# Reading a minibinder's interface with a carrier domain

The target is a carrier domain-containing protein from a Flavobacteriales bacterium. Its binding site combines a helical face with a neighboring loop, mixing exposed nonpolar side chains with glutamates.

Target sequence: MSLNEVTLRERVRAALAPRLAEMGLTQADVGDGMSLTQSGVLDSFALMELIGGLEQALGVELDFEAIEPERITTVKGLASAFAQALAA

The starting design is a 93-residue minibinder that meets this site with helices 3 and 4.

Starting sequence: SREEELAREILKAIIAAAKRTAERFEREGNPYAERVREIEEAFKELKRRGEIFVTWRTRAKVLTEFIDDLDVLLEVAGPIARAIREVRERFAQ

Backbone model:
């Protein structure tokens, strides 16, 4: 796992924190590979909102046509997708 | 202003991308075609009202109002995001 991916996982987790607090959850409740949508942590709107906020903060846009949907539903997958987008 | 000009071109591109996606869904028999037409109309309404500064938050709200399936959401969001990127690249030259 690259250094950029470690930092990006931290960024994704920071973006999740307000939602986790609303639900009475902590970061420990969210595994890096846990589906954020299937677990109910995020609905579709919250997921798209999270992605858009990260895109703005990082100055990069994900190529949704090139990304498998399952990749963007986890902390690990999001971090990887953004790492790839930033390297391009 | 340049910011207003960019915002207008972006909104125009969003509408065009939604229209093209709806047409593709219709050709493919995708059951969400009508939902994408509703998304196109929602953005046209924003344009008609002069609400040209469409944020990423507003885009997420419009798309998810009509589509609940993540796979389909990405099929619609992708072309829209690409259209926006192309406009921004043109304005950066």
């Amino acid at each position: 796992m690259s250094l950029n991916e470690v930092t990006l996982r931290e960024r994704v987790r920071a973006a999740l924190a307000p939602r986790l607090a609303e639900m009475g959850l902590t970061q420990a409740d969210v595994g890096d590979g846990m589906s954020l949508t299937q677990s109910g942590v995020l609905d579709s709107f919250a997921l798209m909102e999270l992605i858009g906020g990260l895109e703005q903060a990082l100055g990069v846009e994900l190529d949704f046509e090139a990304i498998e949907p399952e990749r963007i539903t986890t902390v690990k997958g999001l971090a990887s997708a953004f790492a790839q987008a930033l390297a391009a | 202003s340049r910011e207003e000009e960019l915002a207008r071109e972006i909104l125009k591109a969003i509408i065009a991308a939604a229209k093209r996606t709806a047409e593709r869904f219709e050709r493919e028999g995708n059951p969400y075609a009508e939902r994408v037409r509703e998304i196109e109309e929602a953005f046209k309404e924003l344009k008609r009202r002069g609400e040209i500064f469409v944020t990423w938050r507003t885009r997420a709200k419009v798309l998810t109002e009509f589509i609940d399936d993540l796979d389909v959401l990405l099929e619609v969001a992708g072309p829209i995001a690409r259209a926006i990127r192309e406009v921004r690249e043109r304005f950066a030259q």

All structures and outcomes here are computational predictions, not measurements of binding. Each mutant carries one edit to the binder and is compared with the incumbent, the best design so far.

## The two contact helices

Q: What does G78->A, in helix 4, do to the starting design?

A: It is computed to be unfavorable. G78 only grazes the target's F64 and E65, and with alanine the binder has no reliable placement. Even a methyl group may be too much this close to the loop.

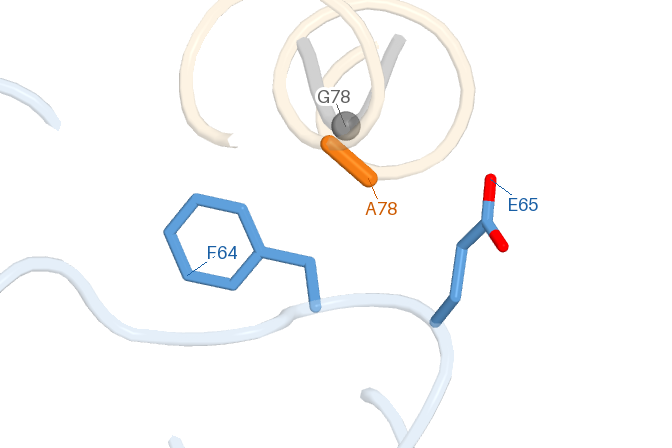
G78->A beside target F64 and E65, with the old side chain gray, the new one orange and target residues blue. Dashes in these pictures mark polar contacts in a single prediction; the text follows the consensus of the predictions, so the two can differ.

Q: How does L70->T fare in the same helix?

A: The computed effect is unfavorable. Leucine rests against the target's L47, whereas the threonine mutant finds no dependable binding mode. A shorter, more polar side chain probably covers that nonpolar surface poorly.

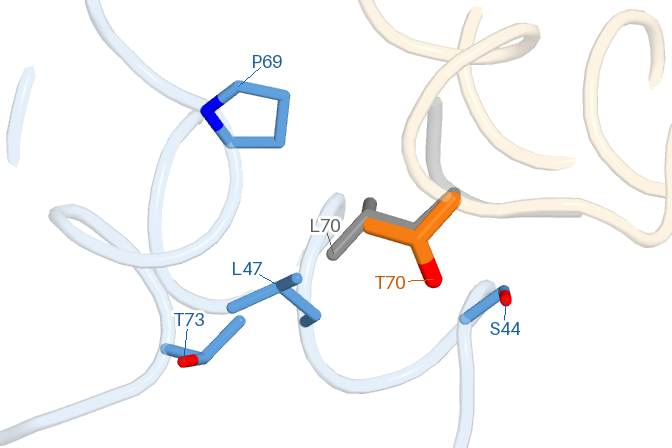
L70->T with target S44, L47, P69 and T73.

Q: What about R57->E, in helix 3?

A: This edit is computed to be unfavorable. R57 lies against the target's E49 and forms a salt bridge with it. Glutamate leaves the complex uncertain, plausibly because two negative charges would now face each other.

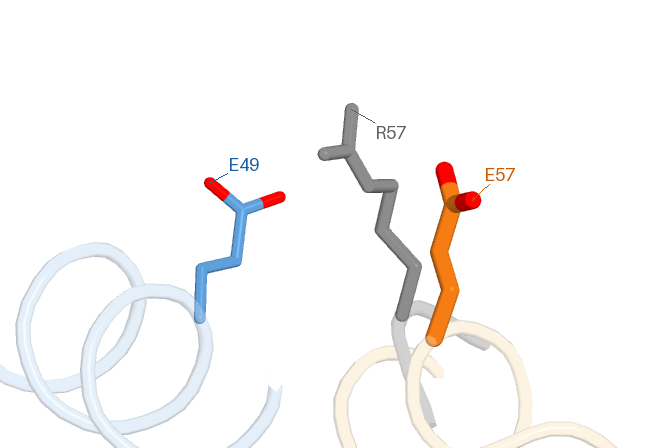
R57->E with target E49.

## Helix 4 and binder position 64

Q: What follows from R88->H, late in helix 4?

A: It is computed to be strongly favorable, and the mutant becomes the incumbent. R88 only brushes the target's E61, and histidine makes no lasting contact. Elsewhere, binder K61 gains packing on target F45, and binder L70 on target P69 and I72. The benefit therefore seems indirect, perhaps a better seating of both helices.

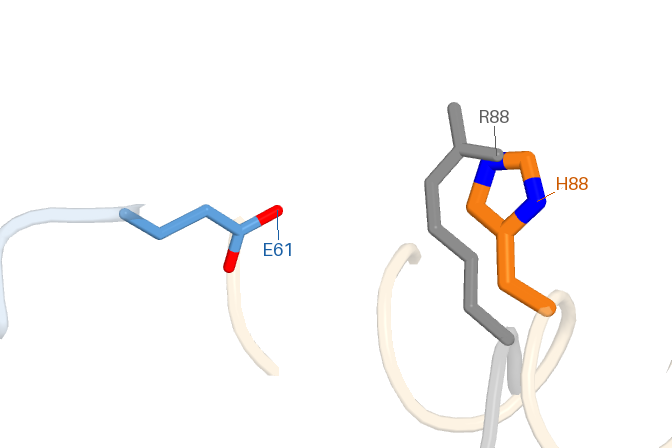
R88->H with target E61.

Q: With H88 in place, how does G78->R do?

A: The edit is computed to be strongly unfavorable. Glycine's light touch on target F64 and E65 gives way to an unresolved binding mode. Arginine could in principle pair with E65, but this result and the alanine one suggest there is little room for any side chain.

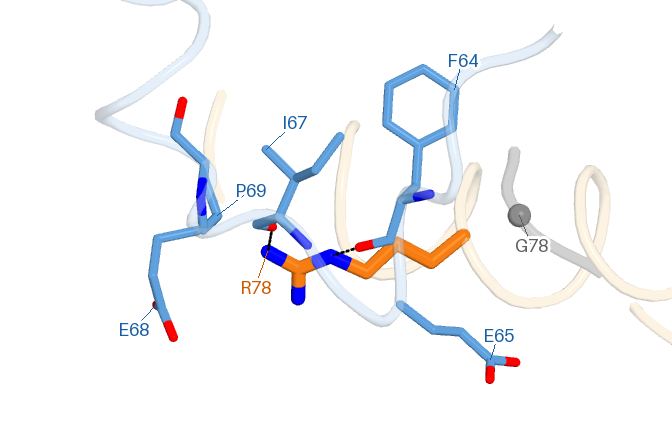
G78->R with target F64, E65, I67, E68 and P69.

Q: What happens with T64->V, in helix 3?

A: Its computed effect is very unfavorable. The binder's T64 sits against target S44 and F45, and with valine no convincing complex emerges. Valine has nearly the same shape but lacks the hydroxyl, so that polar group may matter, although no hydrogen bond to the target is evident.

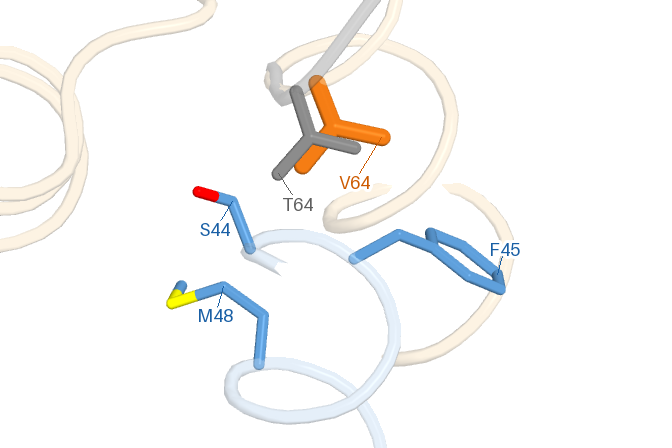
T64->V with target S44, F45 and M48.

Q: How does A81->R, in helix 4, compare?

A: It is computed to be favorable and joins H88 in the incumbent. Alanine has no stable contact, whereas arginine forms salt bridges with target E55 and E61 and lies against F64. Its long stem and charged tip suit an aromatic ring bordered by acids, which apparently outweighs the loss of binder A60 and L74 packing on target M48.

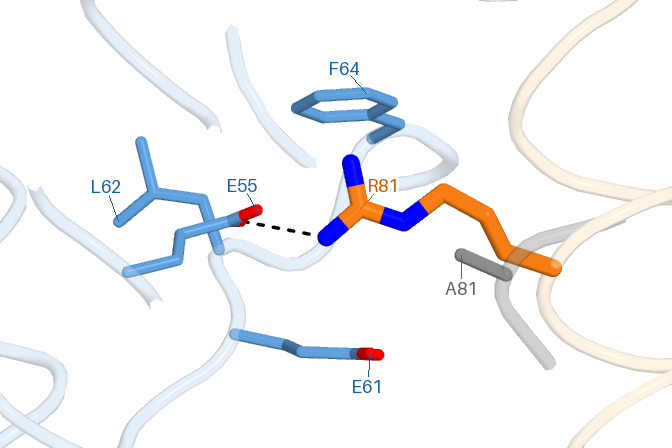
A81->R with target E55, E61, L62 and F64.

Q: And T64->E, back in helix 3?

A: This one is computed to be highly unfavorable. Threonine's fit against target S44 and F45 is replaced by no trustworthy arrangement. Polarity alone seems insufficient, and a longer, charged side chain is probably hard to accommodate beside the ring.

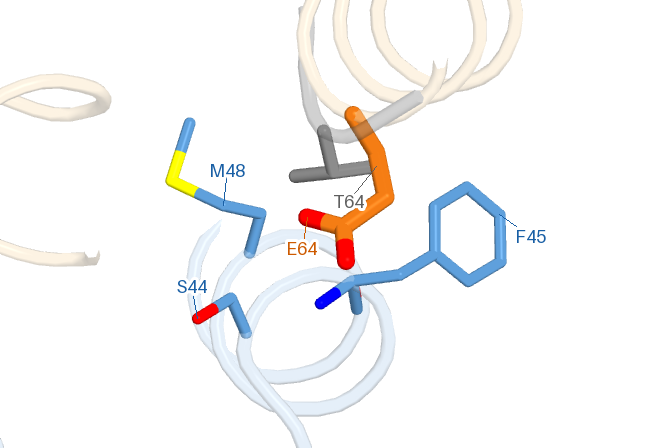
T64->E with target S44, F45 and M48.

## Helix 3 around position 57

Q: What is the effect of R57->K?

A: It is computed to be unfavorable. Lysine keeps the salt bridge with target E49 but loses arginine's packing against it. Retaining the charge is evidently not enough to reproduce arginine's fit.

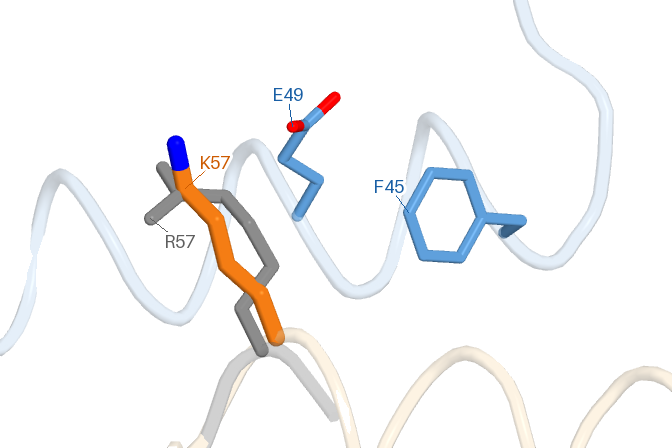
R57->K with target F45 and E49.

Q: What does R59->I bring?

A: The edit is computed to be favorable and is carried forward with H88 and R81. Neither residue at position 59 holds a contact with the target. However, binder W56 trades its packing on target E49, G52 and G53 for M48 and F64, and donates a hydrogen bond to the M48 backbone. Isoleucine may act indirectly, settling the tryptophan in more nonpolar surroundings.

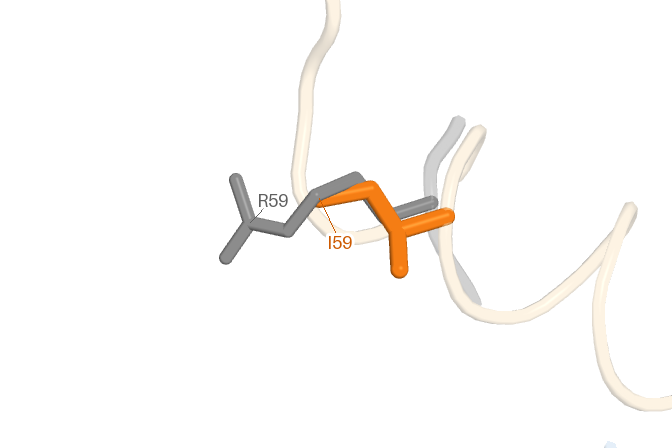
R59->I, with no target residue near enough to be drawn.

Q: On this incumbent, how does R57->N do?

A: It is computed to be neutral, so R57 stays. Arginine here packs on target F45 and pairs with E49, while asparagine only skims both. Binder R82 gains packing on target E65, which may compensate. The salt bridge thus looks dispensable in this background, and the contacts do not fully explain why asparagine is tolerated where lysine was not.

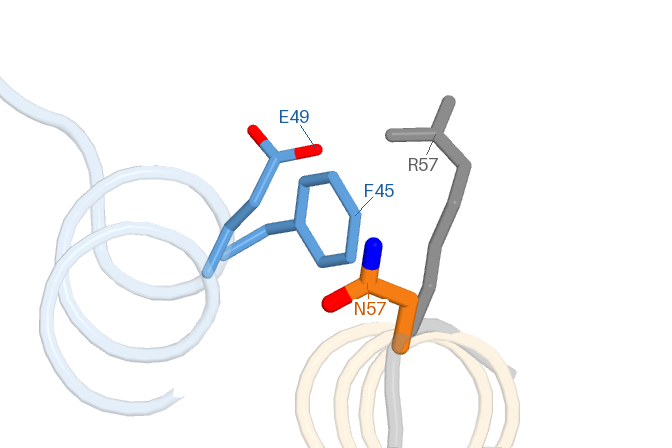
R57->N with target F45 and E49.

## The nonpolar center

Q: What comes of L74->F, in helix 4?

A: The computed outcome is essentially unchanged, and the incumbent keeps leucine. Phenylalanine retains leucine's contacts with target F64, P69 and I72 and adds I67, while binder A60 and L73 reach target M48. However, binder L70 loses target I72, and R81 loses its bridge to target E61. Gains and losses appear to cancel.

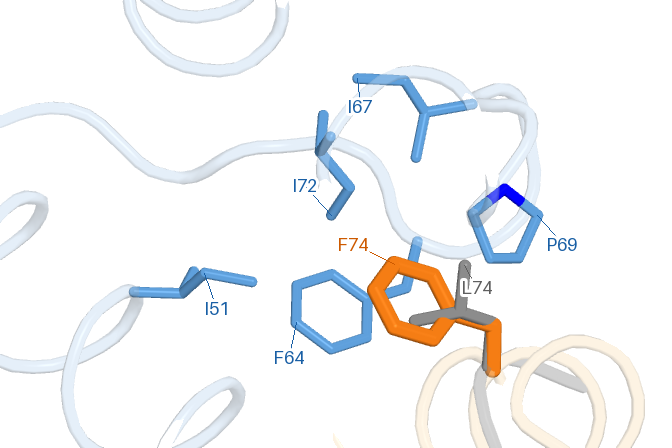
L74->F with target I51, F64, I67, P69 and I72.

Q: How does W56->I, in helix 3, turn out?

A: It is computed to be strongly unfavorable. Tryptophan covers target M48 and F64 and hydrogen-bonds to the M48 backbone. Isoleucine packs only on G52, and binder R81's bridge to target E61 also goes. A smaller aliphatic group offers neither the broad ring nor its NH donor, which likely explains the drop.

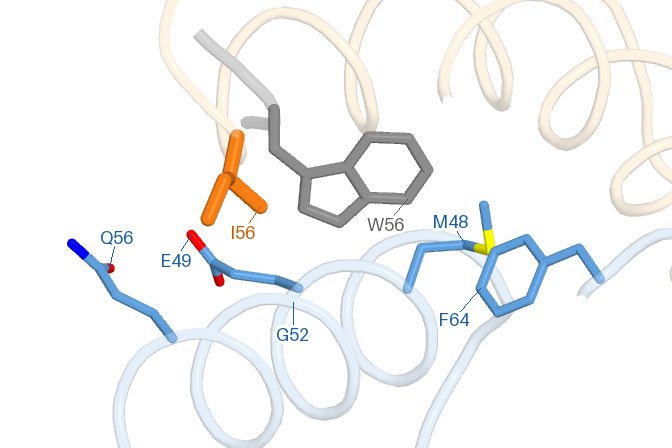
W56->I with target M48, E49, G52, Q56 and F64.

Q: What about T64->I?

A: The computed result is very unfavorable. Isoleucine still packs on target S44 and F45, as threonine does, though binder R81 loses its bridge to target E61. Taken with valine and glutamate, this suggests that the position needs threonine's combination of small size and a hydroxyl.

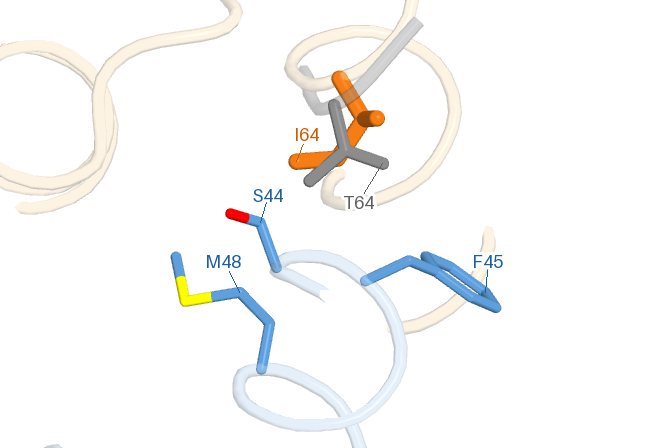
T64->I with target S44, F45 and M48.

Q: What does A60->I do in the same helix?

A: It is computed to be unfavorable. Alanine packs on target F45, and isoleucine extends to M48 and E49 as well. Binder L74 also gains target M48, and R81 packs on target E61. Despite the wider contact, the branched side chain may crowd a closely fitted spot.

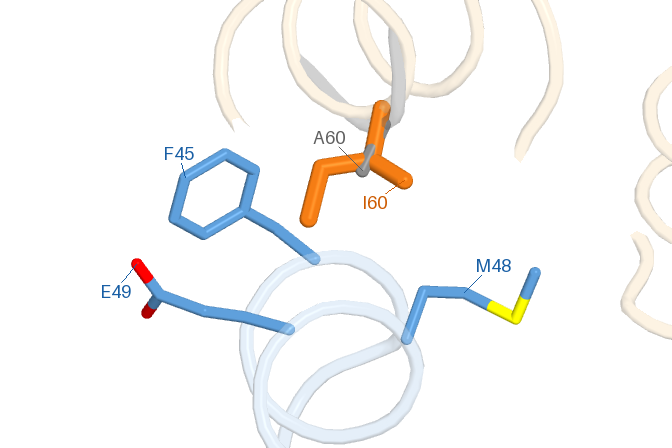
A60->I with target F45, M48 and E49.

Q: Returning to helix 4, how does L74->A fare?

A: This edit is computed to be unfavorable. Leucine fills the space by target F64, P69 and I72, whereas alanine hardly reaches F64 and P69. Binder L70 also loses target I72, and new contacts from binder A60 and L73 to target M48 do not appear to compensate. Since phenylalanine is tolerated, this patch seems to need nonpolar bulk.

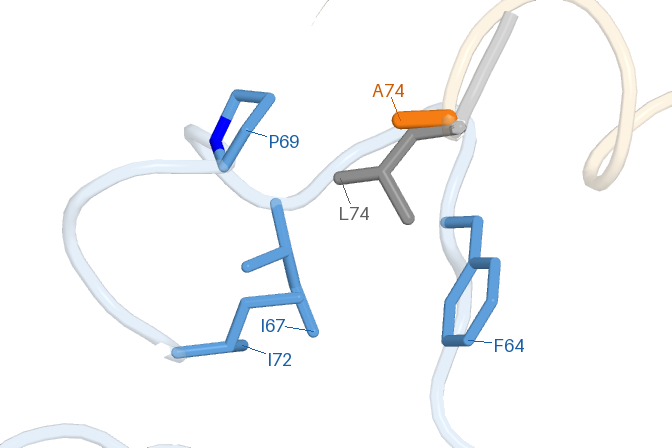
L74->A with target F64, I67, P69 and I72.

Q: What happens with A77->F, one turn along?

A: Its computed effect is unfavorable. Alanine rests on target F64, and phenylalanine adds M48, while binder W56 gains target G52 and R81 packs on target E61. The ring may disturb the fit of W56, which leans on the same M48 and F64.

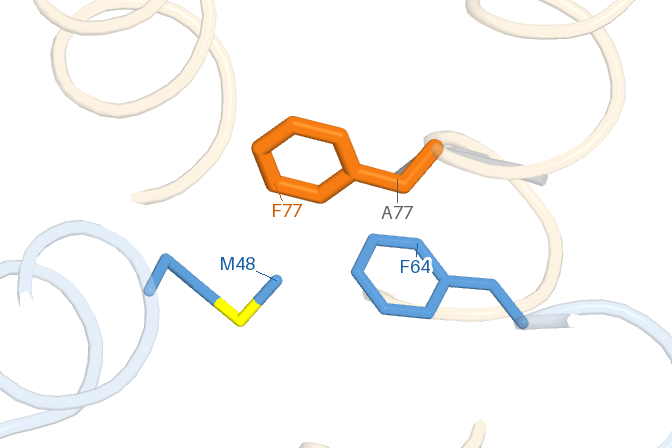
A77->F with target M48 and F64.

Q: And A77->I?

A: It too is computed to be unfavorable. Isoleucine keeps alanine's contact with target F64 and adds M48, which binder L73 now also reaches. Both larger side chains do worse despite touching more, suggesting that alanine already fills the available space.

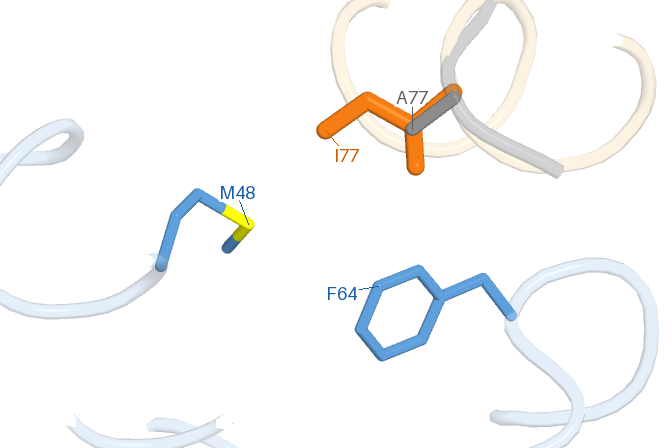
A77->I with target M48 and F64.

## What the target wants

The best design combines R88->H, A81->R and R59->I. It is computed to be far more favorable than the start, with a confidently predicted interface.

Final sequence: SREEELAREILKAIIAAAKRTAERFEREGNPYAERVREIEEAFKELKRRGEIFVTWRTIAKVLTEFIDDLDVLLEVAGPIRRAIREVHERFAQ

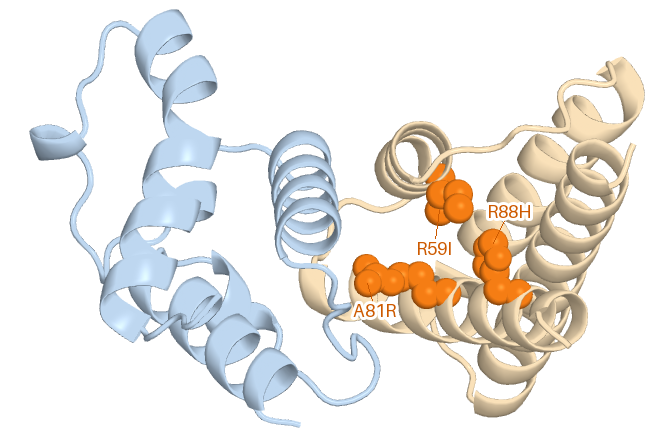
The final complex, with the target pale blue, the binder pale orange and side chains that differ from the start as orange spheres.

The predictions favor a nonpolar core with bulk in specific places. Binder W56 covers target M48 and F64 and supplies a hydrogen bond to the target's backbone. Position 74 takes leucine or phenylalanine against target F64, P69 and I72, and L70 covers target L47, P69 and I72. Around these, the predictions favor small residues in the binder: alanine at 60 and 77, glycine at 78, and specifically threonine at 64, against target S44 and F45.

At the acidic rim, they favor arginine at binder position 81, reaching target E55 and E61. Binder R82 and R85 also pair with target E65 and E61, though neither is tested by an edit. Position 57, facing target E49, accepts arginine or asparagine, while glutamate and lysine do worse. Binder I59 and H88 are favored without steady target contacts of their own.

The edits to avoid, by these predictions, are those that shrink W56, L70 or L74, replace T64, or enlarge the small residues to gain extra contact.